# Variants of a minibinder against the ADP-ribose pyrophosphatase YjhB

The starting design is a 92-residue minibinder that rests mainly through its third and fourth helices on YjhB, a NUDIX-family ADP-ribose pyrophosphatase from Bacillota. All structures and binding changes described here are computational predictions, not observations.

Target sequence: MDYIKVMRELIGDRPLLLVGTIVIAFKDDMILLQKRADIGVWGYPGGYMEIGETTEESAKREFKEETGLIANDIKLYGAFAGENRHYTYPNGHEVYCTDIVYTCFDFSQSDNAHDDEVTEVKWFPLNNLPKNIASSQKDIIEKFILEYRK

Starting binder sequence: GLTPELQAAVEARLAELLAERGIEDPAEILANDDPEGVAAIASVIQSVIDEFVPEDEEETVELREQVAASLYMSFGDDLRPYSAFFGKPPLN

A model of the two together, with the target as the first chain:
Amino acid sequence: MDYIKVMRELIGDRPLLLVGTIVIAFKDDMILLQKRADIGVWGYPGGYMEIGETTEESAKREFKEETGLIANDIKLYGAFAGENRHYTYPNGHEVYCTDIVYTCFDFSQSDNAHDDEVTEVKWFPLNNLPKNIASSQKDIIEKFILEYRK
Amino acid sequence: GLTPELQAAVEARLAELLAERGIEDPAEILANDDPEGVAAIASVIQSVIDEFVPEDEEETVELREQVAASLYMSFGDDLRPYSAFFGKPPLN
């Protein structure tokens, strides 16, 4: 069942509150980003939480689906919400997303091959990040860099 | 920003590319949630966006996101993965 479609049918044009999960995969001063095939911008692996999942289950599922890697040990990094995650679509629909962010330093290769047709996945040094980072993720990346360097 | 003129242009181009690639019912394809079909539609959307908005510049990110949202919404509310784009991490 598509939760967003059902909720939109029930609440009409009223703001929808969603929960997303993100993994900051980090090694050797590099973070793992994926390029959205449709929008053509880079961002952390992640997606929306499904009904019945824990936030850890959601983060690990999305990470594996999008990167082909298993996040073996994730640690809660923070939650990001508020007006910085308030989006109004062209049809007037509104969303507020709360992003639950994990860090991960330990990965395994999964049996599931990453589908290059859908996304491009690449490690970036913190001192050479791409310029075209998704609007919703710029503050998370900047906060991570600032805190890591301390 | 996404002006009415730009929105009309990208929608017209979307219709042309869908026809060129033989995609007759994008909403049904997205509703079936088949990875190959979803990827084909995402590829068309990216092709349209790339014609109108430069990819590698920080200042164009928001416009690319707005155009993408507009194009997915032209298929109606049936574009559930795209309706989650804004406010969530990339993909799905």

Binder residues A42, Q46, R64, A68 and Y72 gather around the target loop from A37 to I39. Binder E65 hydrogen-bonds to target S135, while binder M73 lies against target Y89, P90 and N91. Each mutant is made from, and compared with, the best design so far, called the template.

## 1. F to I at position 85

Binder F85, in helix 5, only grazes target Y48. In the prediction, the isoleucine mutant looks like an improvement, and it becomes the template. The binder shifts, setting I85 against target Y87 and Y89, its L2 against target P90, and its F86 against target Y48. The smaller, branched side chain may fit better beside the two tyrosines.

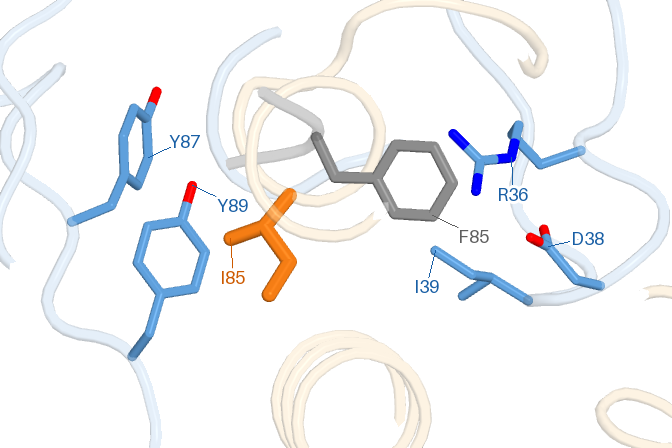
F to I at position 85, with the old side chain in gray, the new one in orange, and target R36, D38, I39, Y87 and Y89 in blue. Throughout, dashed lines are the polar contacts of just the one model drawn; the text goes by what most predictions agree on, which may be fewer bonds.

## 2. F to P at position 86

Binder F86, also in helix 5, rests against target Y48 and C97. In the model, proline renders the binder less sticky toward the target, so the template stands. The binder moves, and P86 makes only glancing contacts, including with target I39, V41 and A134. Proline probably sacrifices aromatic packing and may distort the helix.

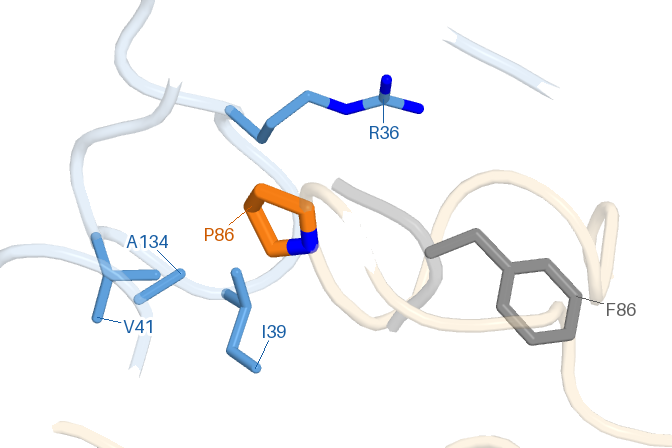
F to P at position 86, with the template overlaid on the new pose beside target R36, I39, V41 and A134.

## 3. G to F at position 87

Binder G87, in a loop, brushes target A134 and Q137. We would call this mutation a predicted loss for binding, and it is dropped. F87 meets target R36 and D38, but the binder shifts and gives up contacts with target T88, P90 and H93. The ring seems to find room only by displacing other parts of the interface.

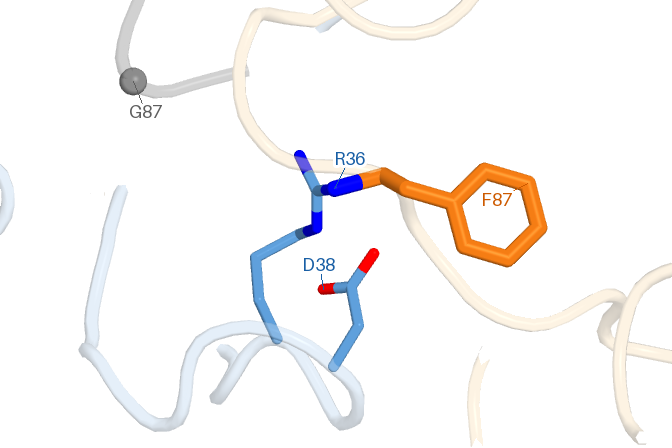
G to F at position 87, with the template overlaid on the new pose beside target R36 and D38.

## 4. A to V at position 42

Binder A42, in helix 3, sits against target D38. The mutant is expected to bind more loosely than the template and is set aside. V42 finds no lasting partner, and the repositioned helix loses further packing against target A37 and D38, despite gains elsewhere. Valine may be too bulky for this close approach.

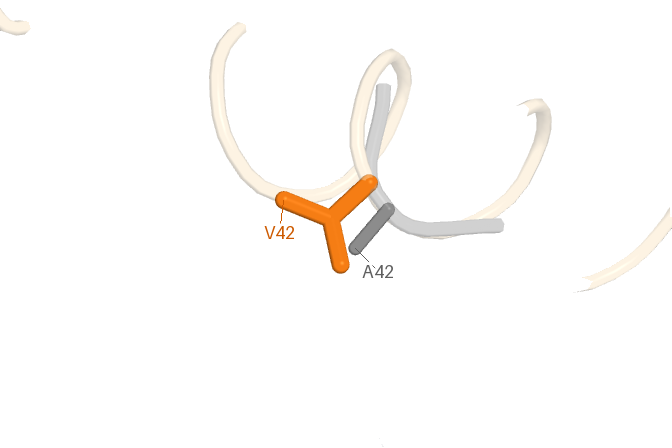
A to V at position 42, with the template overlaid on the new pose and no target residue near enough to draw.

## 5. L to Y at position 2

Binder L2, in the N-terminal loop, touches target P90. As modelled, the tyrosine mutant looks like a wash, and leucine stays. Y2 has no stable target contact, and binder Q66 loses its hydrogen bond to the target T88 backbone. Neither lost interaction appears to count for much.

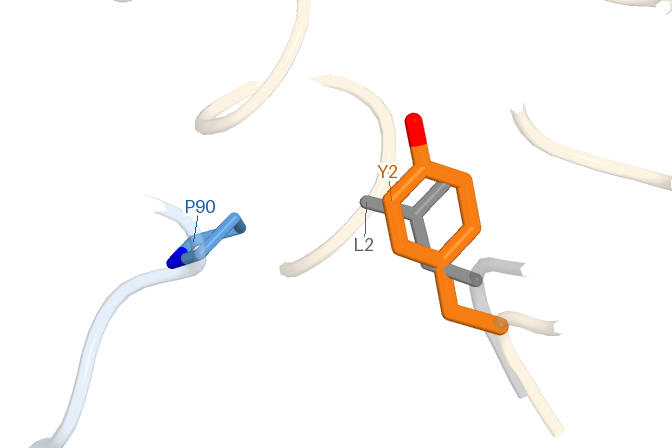
L to Y at position 2, shown with target P90.

## 6. Q to R at position 46

Binder Q46, in helix 3, lies against target A37 and D38. Arginine is predicted to make the binder stickier, and it joins the template. R46 keeps both contacts, reaches target G40 and hydrogen-bonds to the A37 backbone, while binder S83 gains hydrogen bonds to target R36. The longer side chain's hold on this loop plausibly outweighs repulsion from nearby target K35.

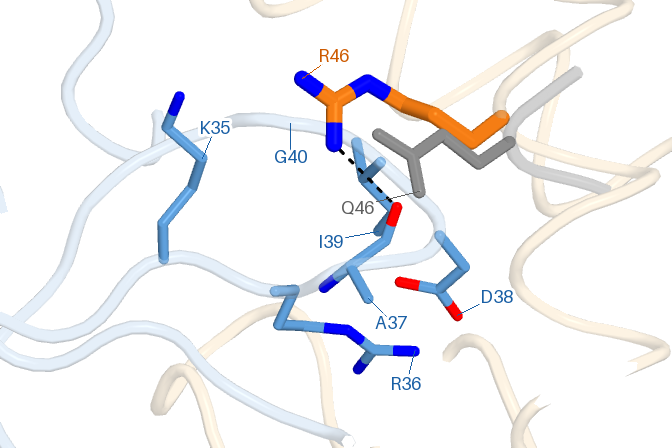
Q to R at position 46, shown with target residues K35 through G40.

## 7. L to F at position 91

Binder L91, in the C-terminal loop, leans on target I4 and Y48. We would call the mutation neutral for predicted binding, and the template is unchanged. F91 leaves those partners and merely skims target V118, which suggests that this end of the tail contributes little.

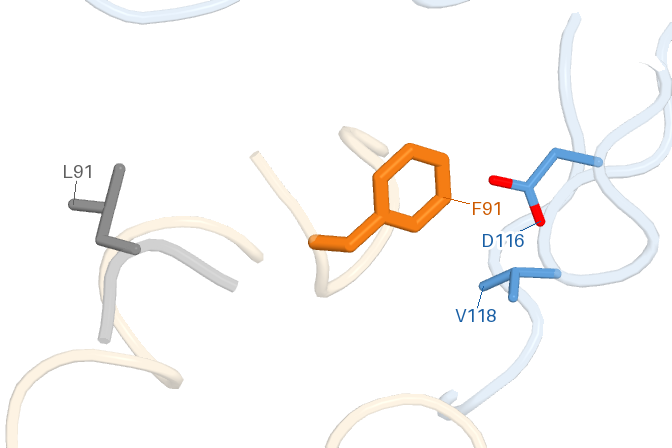
L to F at position 91, with the template overlaid on the new pose beside target D116 and V118.

## 8. P to L at position 81

Binder P81, in helix 5, nestles against target Y89 and forms a backbone hydrogen bond with it. Binding is computed to be far looser than in the template, so proline stays. The mutant cannot be placed reliably, leaving its contacts unknown. Proline's compact, rigid ring may hold the backbone in the shape that meets this tyrosine.

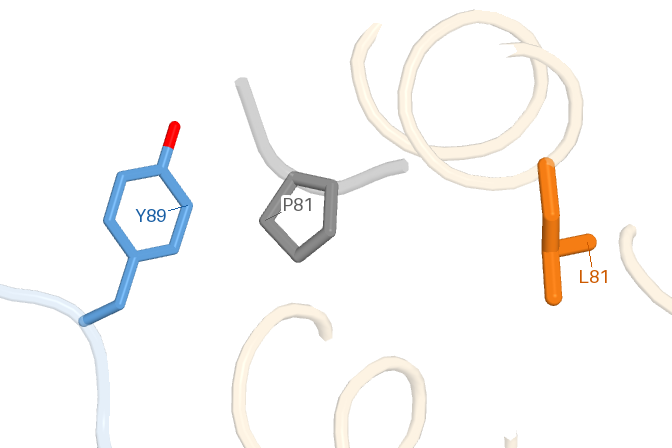
P to L at position 81, with the mutant overlaid on the template's pose beside target Y89.

## 9. I to K at position 45 and D to W at position 56

Binder I45, in helix 3, contacts target D38, while binder D56, in a loop, grazes target K131 and N132. The double mutant looks like a large step backward in the prediction and is discarded. K45 holds no steady contact, W56 only brushes target K131, and packing is lost along target D38 to G40. Those losses hint at a disturbed helix 3, but the effects of the two mutations cannot be separated.

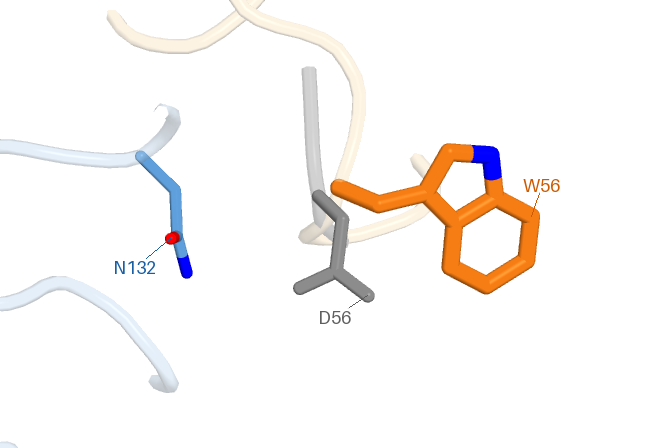
D to W at position 56, shown with target N132.

## 10. I to Y at position 49

Binder I49, in helix 3, makes only light contact with target D38 and I39. In the model, tyrosine renders the binder far less sticky, and it is not kept. No dependable bound arrangement emerges, and the original contacts do not explain so large an effect. The bigger ring might crowd the target loop or upset the binder's own packing.

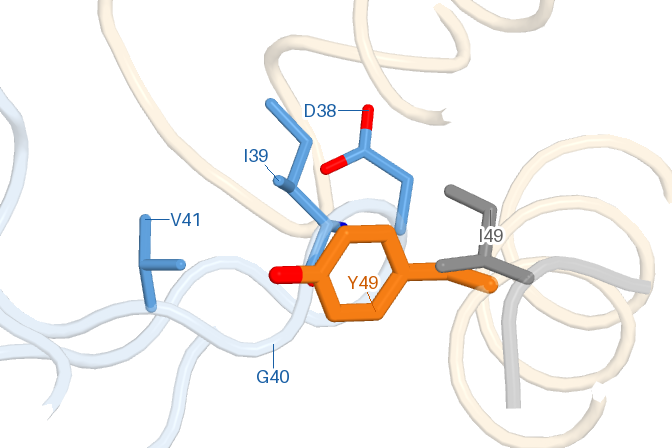
I to Y at position 49, with the mutant overlaid on the template's pose beside target D38, I39, G40 and V41.

## 11. M to L at position 73

Binder M73, in helix 4, spans target Y89, P90 and N91. We would rate leucine as neutral for computed binding, so methionine remains. L73 retains target P90 and N91 but not Y89. Either hydrophobic side chain apparently covers this patch adequately.

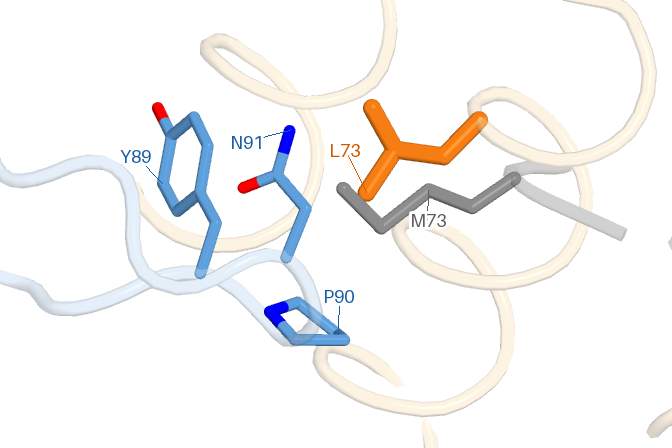
M to L at position 73, shown with target Y89, P90 and N91.

## 12. D to L at position 78 and P to R at position 89

Both positions lie in binder loops, where D78 hydrogen-bonds to target N91 and P89 touches target E66. The double mutant is expected to bind more tightly than the template and replaces it.

L78 now lies along target R8. R89 contacts target E65 and E66, forming a salt bridge with the former and a backbone-to-backbone hydrogen bond with target G46. Packing also rearranges elsewhere, with binder L79 taking over from F86 at target Y48. Arginine plausibly suits the acidic patch, and leucine the aliphatic stem of target R8, but neither can be credited alone.

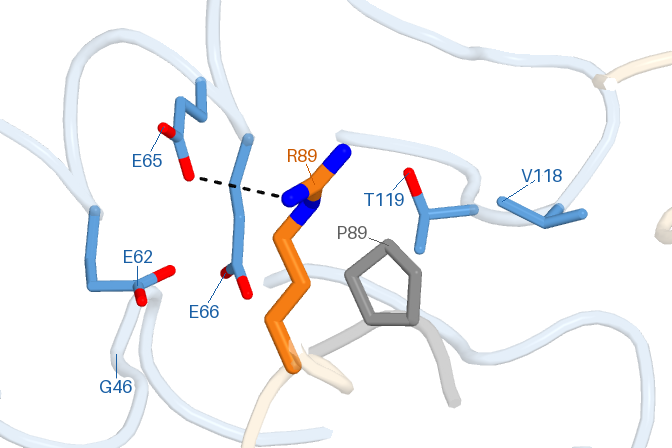
P to R at position 89, shown with target G46, E62, E65, E66, V118 and T119.

## 13. E to N at position 65

Binder E65, in helix 4, hydrogen-bonds to both the backbone and the side chain of target S135. As predicted by the model, the asparagine mutant looks like a major setback, and glutamate stays. Its position on the target is too uncertain to assign contacts. Shorter and uncharged, asparagine probably cannot reproduce the grip on this serine.

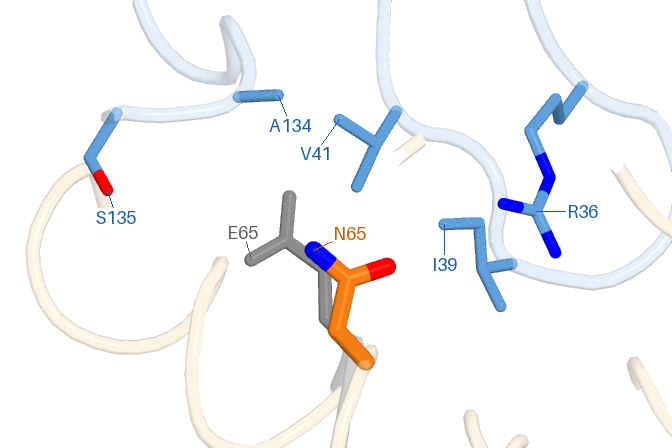
E to N at position 65, shown with target R36, I39, V41, A134 and S135.

## 14. L to R at position 78

Binder L78, in the loop before helix 5, rests on target R8. Arginine renders the modelled binder less sticky, so leucine is retained. R78 scarcely reaches target N91, and the binder shifts, losing packing with target L18, Y48 and R85. Repulsion from target R8 is a plausible cause.

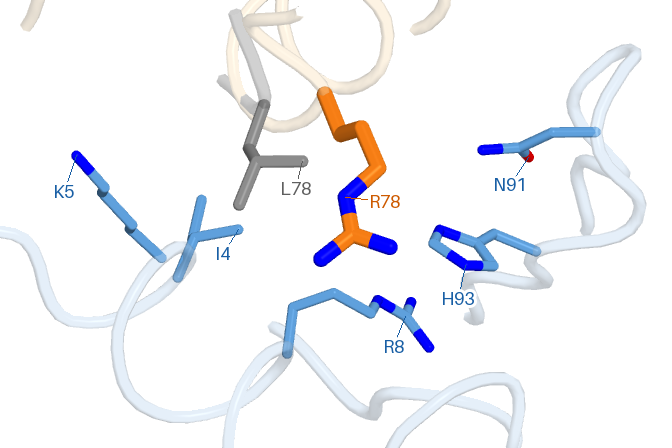
L to R at position 78, shown with target I4, K5, R8, N91 and H93.

## 15. Y to F at position 72

Binder Y72, in helix 4, presses against target D38 and hydrogen-bonds to it. We would call this mutation a heavy predicted loss for binding, and it is rejected. F72 still touches target D38 but lacks the hydrogen bond, and the shifted binder loses contacts with target R8, Y48 and Y89. Since only a hydroxyl is removed, that bond likely helps orient the whole binder.

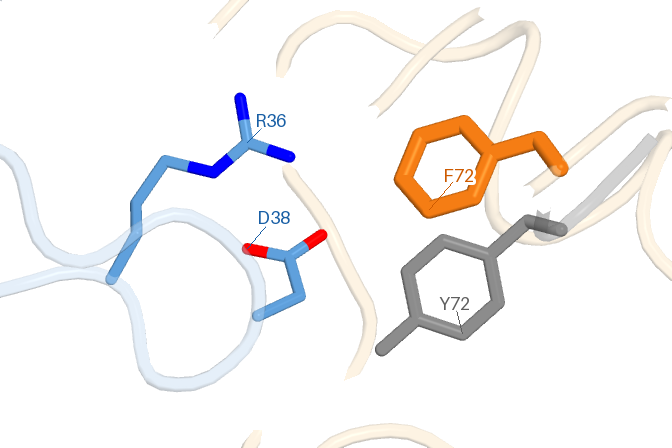
Y to F at position 72, shown with target R36 and D38.

## The final design and what the target favors

The best design is mutant 12, predicted to bind far better than the start and modelled with a confident interface. It carries Q to R at position 46, D to L at position 78, F to I at position 85 and P to R at position 89.

Final binder sequence: GLTPELQAAVEARLAELLAERGIEDPAEILANDDPEGVAAIASVIRSVIDEFVPEDEEETVELREQVAASLYMSFGDLLRPYSAIFGKRPLN

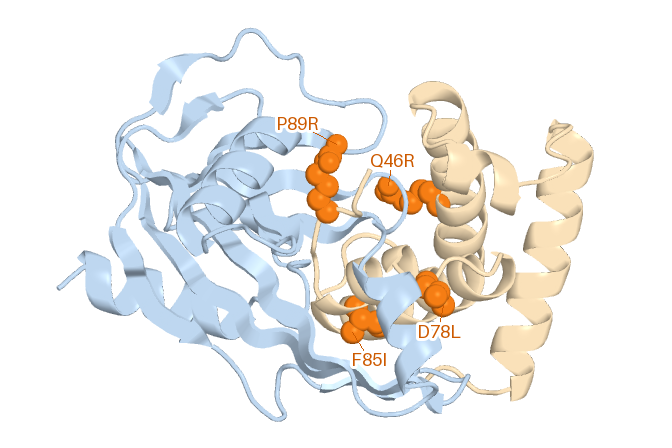
The final complex, with the target in pale blue, the binder in pale orange, and side chains that differ from the start as orange spheres.

The predictions favor well-placed polar anchors: tyrosine at binder position 72 for target D38, glutamate at 65 for target S135, and arginine at 46 for the target A37 backbone. Around target Y87 and Y89, they favor closely fitted nonpolar side chains, namely proline at binder position 81, isoleucine at 85 and phenylalanine at 86. Leucine at 78 and arginine at 89 are favored as a pair, facing target R8 and the acidic target E65 and E66, respectively.

Binder positions 2, 73 and 91 tolerate the substitutions tried. The predictions argue against added bulk at 42, 49 and 87, arginine at 78, and lysine at 45 combined with tryptophan at 56. They also disfavor introducing proline at 86 or replacing it at 81, and they strongly penalize giving up the carboxylate at 65 or the hydroxyl at 72.